# Mutations in a nanobody against a DUF1844 domain-containing protein

A lone glutamate was the only charged residue in the binding site on the target, a DUF1844 domain-containing protein from an Actinomycetes bacterium. It lay on a helical surface among aromatic, aliphatic and neutral polar side chains. All structures and binding effects described here were predicted, not measured.

Target sequence: MTNIEETPQDEPFADGDEVDALRRELADADPGVVISNHCYGLFELAAVYLSEMPPRLNAAQVAIDALAALVETMGDRLGEAQVPLNEALAQLRLAWVQLSAVPSPDPKSGAATEGTSEVAPD

Starting nanobody: QVQLQESGGGLVQPGGSLRLSCAASGSNLILYDVGWYRQAPGKQREQVATITSGGSTNYADSVKGRFTISRDNAKNTVYLQMNSLKPEDTAVYYCNAILEVGDIKLLESWGQGTQVTVSS

The predicted pose of the binder on its target:
Amino acid sequence: MTNIEETPQDEPFADGDEVDALRRELADADPGVVISNHCYGLFELAAVYLSEMPPRLNAAQVAIDALAALVETMGDRLGEAQVPLNEALAQLRLAWVQLSAVPSPDPKSGAATEGTSEVAPD
Amino acid sequence: QVQLQESGGGLVQPGGSLRLSCAASGSNLILYDVGWYRQAPGKQREQVATITSGGSTNYADSVKGRFTISRDNAKNTVYLQMNSLKPEDTAVYYCNAILEVGDIKLLESWGQGTQVTVSS
Repeated sequence: MTNIEETPQDEPFADGDEVDALRRELADADPGVVISNHCYGLFELAAVYLSEMPPRLNAAQVAIDALAALVETMGDRLGEAQVPLNEALAQLRLAWVQLSAVPSPDPKSGAATEGTSEVAPD
Repeated sequence: QVQLQESGGGLVQPGGSLRLSCAASGSNLILYDVGWYRQAPGKQREQVATITSGGSTNYADSVKGRFTISRDNAKNTVYLQMNSLKPEDTAVYYCNAILEVGDIKLLESWGQGTQVTVSS
């Protein structure tokens, strides 16, 4: 039975008025707020790379470098996010250094260095 | 920074039920371990229930069998279903999210809390 109640989706999405409203919301947003959200995305990306087994240190460095560039360039234009993002960046750098200092298994020493590779697949 | 907002608290009679929600903004909770904590007047904050990013749960003995923590990653929300409520469950309930890599805590965030009052 296709009763009227089957359409509680009283406001269908994906028409031009909804797209225009979303565009205006973004255009009116404070660019510092928008960019700070992207910065947290990079923070989380770095955390994902560092969480791999083994950690993807080179990939994490890329995300950390991008985050650092944005935080340093934006400075106080990040507003209230400036302090927490700098702390997040410091924690990422600390984690990166600590993970890079974890000893790797020693390769077998009886041959050329072909026996093991330190090349990260990232 | 991930920001957490609790809701769903209120006044309920003993034996009743409540569902608390912890909605996140500014980040995706799927990467985070999330927990519910509570603090009664004059007591220290105590862990109630936790759910890891992988879905593993843990409960305090005092709530085991009565409370259920769950996550809905599509809604970026973690829930605490509280059944068979007792006056001893009266407290402010806080949501906590932790992002860790290995043993390194990269970020920890707390919500502002929601009051649960169980009284006859």

Residues are numbered sequentially along each chain, not by an antibody scheme. Each variant was made from, and compared with, the best design so far, called the working design.

## 1. N28Y

Predicted affinity fell with N28Y in CDR1, and the mutation was discarded. Binder N28 had made no consistent contact and the variant could not be placed reliably, so contacts did not explain the loss.

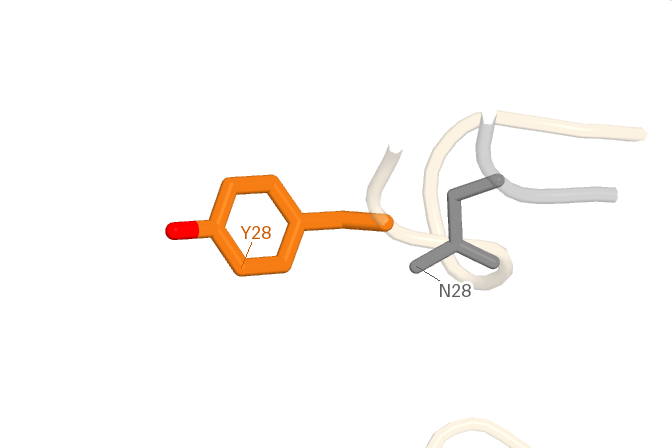
N28Y, with the old side chain gray and the new one orange; target residues, blue in other close-ups, are too distant to appear. Each close-up shows one of several predicted models, with close polar atoms joined by dashes; the discussion ignores those that don't recur across predictions.

## 2. N28K and L106G

Together, N28K and the CDR3 mutation L106G were predicted to be harmless, but offered no gain and were not kept. Binder position 28 still lacked a stable contact. L106 had packed against target F43, A47, Q91 and L92, whereas glycine only grazed F43 and Q91. New packing may have compensated: binder Y32 and L99 against target E44, and binder V101 against target F43.

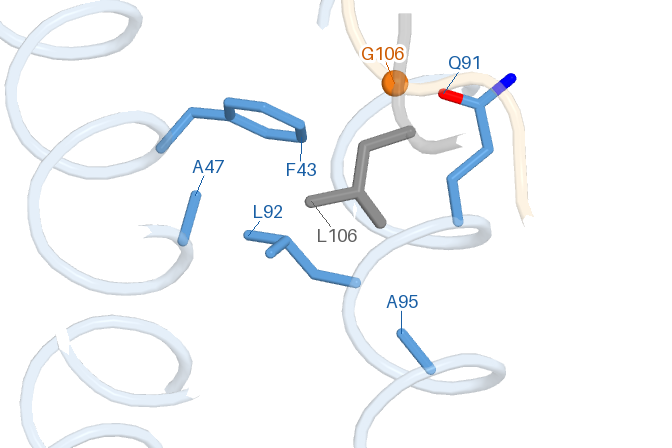
L106G beside target F43, A47, Q91, L92 and A95.

## 3. L31I, V101A and I104V

With L31I, V101A and I104V, the modelled interaction got stronger, and this variant became the working design. In CDR1, I31 preserved the contacts with target E44 and V48. In CDR3, A101 kept target L50 but lost A47, while position 104 shifted from target A95 and Q98 to Q91, L94 and A95.

Binder E100 and D103 gained backbone hydrogen bonds to target S51 and Q98, respectively, and D103 also packed against Q98. The smaller side chains may have let CDR3 settle closer to the helices, although no single mutation could be credited.

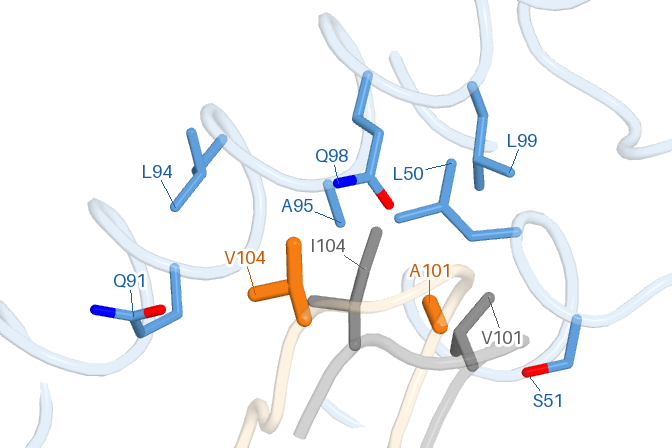
V101A and I104V with target L50, S51, Q91, L94, A95 and Q98.

## 4. G102D

G102D sharply decreased predicted affinity and was rejected. Binder G102 had only brushed target Q98 and L99, and the variant had no dependable binding geometry. The loop may need glycine's backbone freedom here, or lack room for a charged side chain.

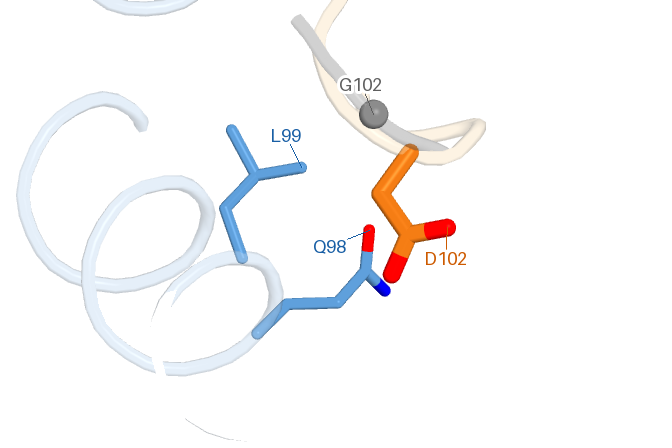
G102D overlaid on the earlier pose, near target Q98 and L99.

## 5. Y32D, L99A and L107I

The combination of Y32D, L99A and L107I was predicted to be very harmful and was dropped. Binder Y32 had hydrogen-bonded to target E44, binder L99 had covered target F43 and A47, and L107 had also met F43. The new contacts were uncertain. Aspartate could repel E44 and alanine would bury less nonpolar surface, but these effects were not separated.

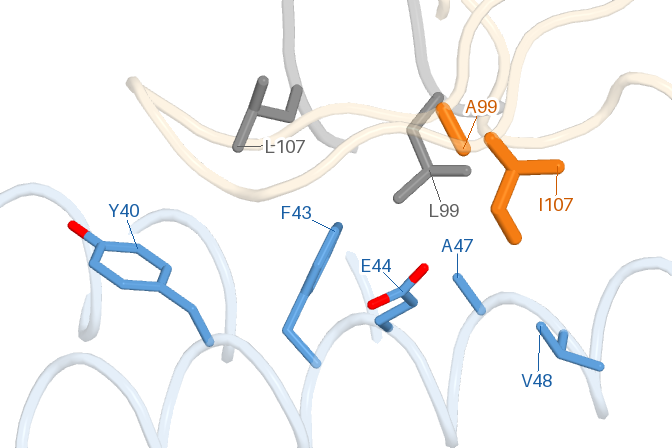
L99A and L107I with target Y40, F43, E44, A47 and V48.

## 6. I31V, A101Y and L106Y

After I31V, A101Y and L106Y, predicted affinity fell steeply, leaving the working design unchanged. Binder I31 had rested against target E44 and V48, A101 against L50, and L106 among F43, A47, Q91 and L92. No reliable complex emerged. The bulky tyrosines may have crowded the helices, though the shorter valine could also have contributed.

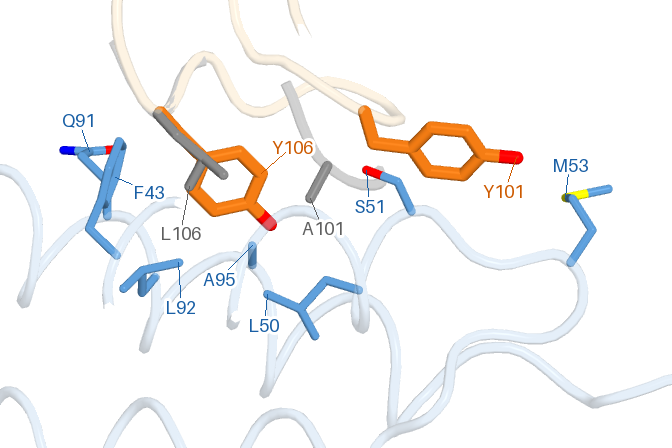
A101Y and L106Y overlaid on the earlier pose, with target residues including F43, L50, Q91 and L92.

## 7. Y32N, G102Y and D103T

Y32N, G102Y and D103T made the modelled interaction much weaker and were not retained. Binder Y32 had bonded to target E44, G102 had lightly touched target Q98 and L99, and D103 had bonded and packed with Q98. The variant's placement was unresolved. Plausibly, asparagine was too short to reach E44, or replacing glycine distorted the loop.

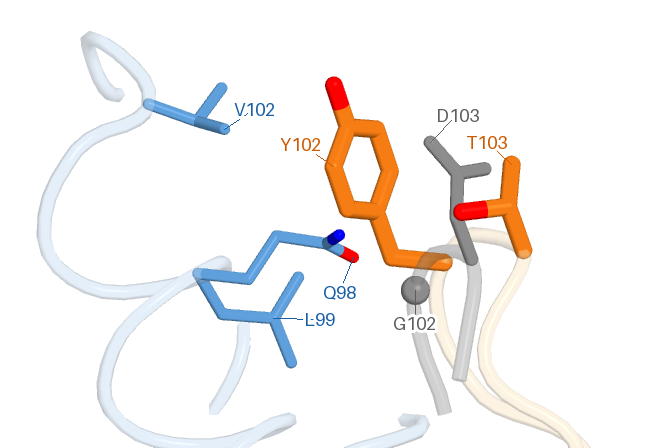
G102Y and D103T overlaid on the earlier pose, beside target Q98, L99 and V102.

## 8. E100Y

E100Y alone caused a large decrease in predicted affinity and was set aside. Binder E100 had made a backbone hydrogen bond to target S51, which tyrosine could in principle also form. The variant gave no trustworthy pose, and the contacts left the loss unexplained.

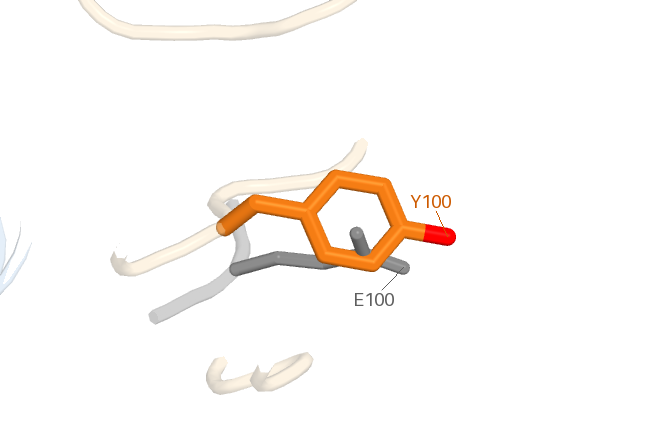
E100Y overlaid on the earlier pose, with no target residue near enough to draw.

## 9. A101V, V104I and L107Y

Predicted affinity decreased with A101V, V104I and L107Y, so none was carried forward. Binder V101 regained target A47, I104 added target Q98, and Y107 met target F43 as leucine had. However, the backbone hydrogen bonds of binder E100 and D103 disappeared, along with D103's packing against Q98. This supported the idea that small residues at 101 and 104 helped seat CDR3, although L107Y may have shared responsibility.

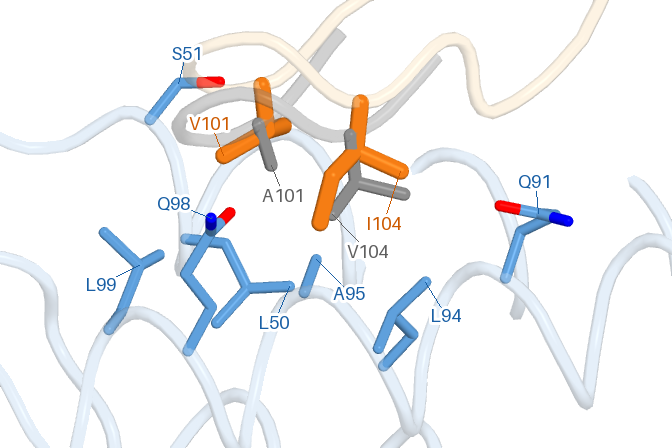
A101V and V104I with target L50, S51, Q91, L94, A95 and Q98.

## 10. S27G

S27G was predicted to be very harmful to this working design and was not adopted. Binder S27 had hydrogen-bonded to target E44, and the glycine variant could not be positioned with confidence. CDR1, as it then stood, may have relied on the serine hydroxyl as an anchor.

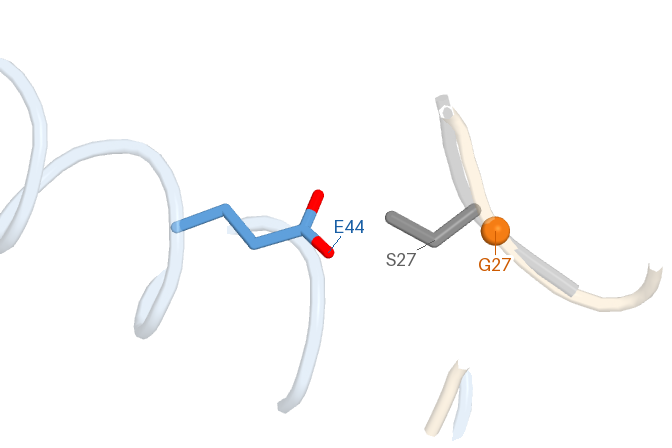
S27G overlaid on the earlier pose, next to target E44.

## 11. I31M, A101K and D103N

The modelled interaction got far weaker with I31M, A101K and D103N, and the variant was discarded. The replaced binder residues had contacted target E44 and V48, L50, and Q98, respectively; their successors' contacts could not be established. A long, charged lysine may have fitted poorly against nonpolar L50, but its effect was not isolated.

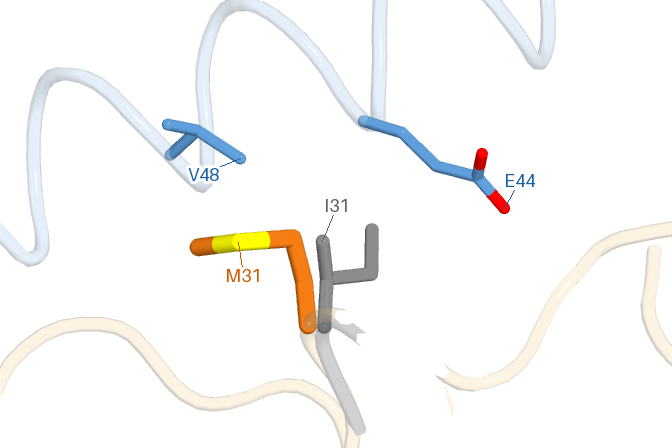
I31M overlaid on the earlier pose, with target E44 and V48.

## 12. N28M and I30G

Predicted affinity rose with N28M and I30G, and both entered the working design. Unlike the asparagine, binder M28 formed a backbone hydrogen bond to target E44. Position 30 had no lasting contact before or after. Binder Q1, in the framework, gained a backbone hydrogen bond to target Y40, while E100 lost its bond to target S51. Because the gains involved backbone, the pair probably reshaped CDR1, perhaps aided by glycine's flexibility.

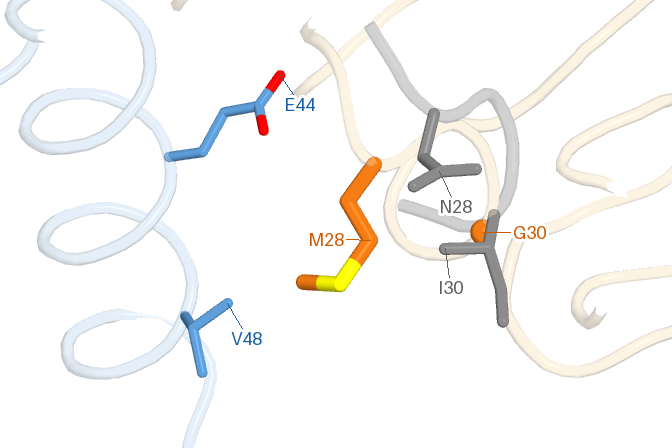
N28M and I30G near target E44 and V48.

## 13. S27G and L99I

Pairing S27G with L99I made predicted affinity fall sharply, and the pair was rejected. Binder S27 had still bonded to target E44, and binder L99 had lain against target F43 and A47. The variant's binding mode was uncertain. Isoleucine branches closer to the backbone than leucine and may have fitted that patch poorly, but this variant alone could not apportion the loss.

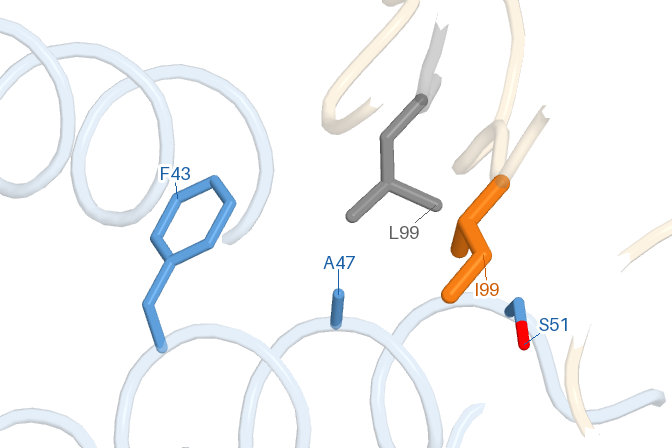
L99I beside target F43, A47 and S51.

## 14. Y32L and L99P

Y32L with L99P was predicted to be highly harmful, and the working design stood. Binder Y32 had both packed against and hydrogen-bonded to target E44, while binder L99 had covered target F43 and A47. No convincing complex was obtained. Leucine lacks tyrosine's hydroxyl and proline constrains the backbone, so either could have disrupted the interface.

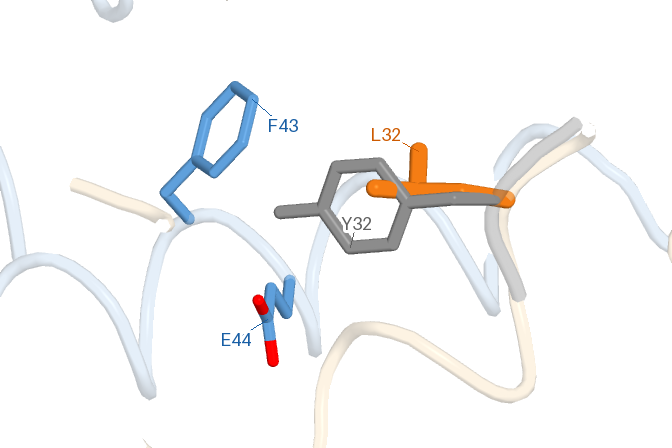
Y32L overlaid on the earlier pose, with target F43 and E44.

## 15. S27G

Made alone in the design carrying M28 and G30, S27G increased predicted affinity and was kept. The serine's hydrogen bond to target E44 gave way to a glancing contact, and binder Q1 lost its backbone bond to target Y40, so contacts did not explain the gain.

The contrast with variant 10 suggested that the altered CDR1, with M28 bonded to E44, no longer needed the serine. Variant 13 differed from this one only by L99I, which tied its predicted loss to that mutation.

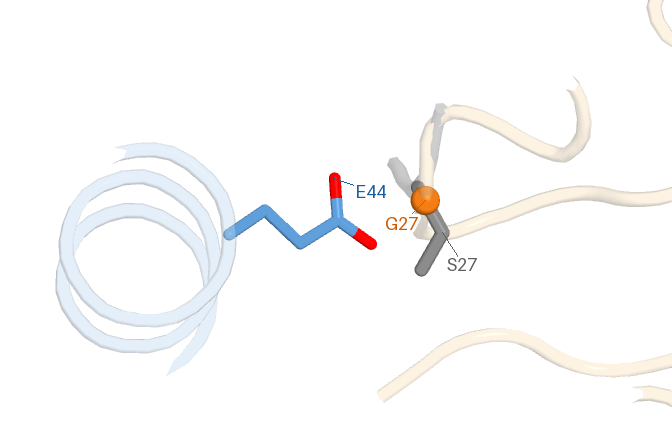
S27G next to target E44.

## The final design

Variant 15 was the best overall, with predicted affinity far above that of the starting nanobody. It carried S27G, N28M, I30G, L31I, V101A and I104V, and its interface was modelled with confidence.

Final nanobody: QVQLQESGGGLVQPGGSLRLSCAASGGMLGIYDVGWYRQAPGKQREQVATITSGGSTNYADSVKGRFTISRDNAKNTVYLQMNSLKPEDTAVYYCNAILEAGDVKLLESWGQGTQVTVSS

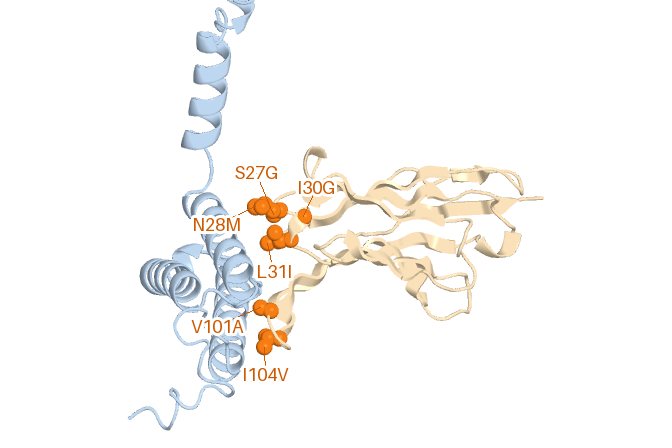
The final complex, with the target pale blue, the binder pale orange and side chains that differ from the start as orange spheres.

## What the predictions favored

Around target E44, the predictions favored hydrogen bonds from binder Y32 and, through backbone, M28, with aliphatic I31 against E44 and V48. Glycine at binder position 27 helped only once M28 and G30 were present. Binder Q1 packed against and hydrogen-bonded to target Y40.

The nonpolar patch around target F43 was covered by binder leucines 99, 106 and 107. Position 99 did not tolerate even isoleucine, whereas losing the side chain at 106 was neutral alongside N28K. The CDR3 tip did best with small residues: A101 against target L50, glycine at 102, and V104 against target Q91, L94 and A95. Binder D103 and K105 added backbone hydrogen bonds to target Q98 and Q91, respectively.

The predictions argued against tyrosine at binder positions 28 and 100 and aspartate at 102. Enlarging A101 or replacing Y32, D103 or L107 was also disfavored, though that evidence came only from combined mutations.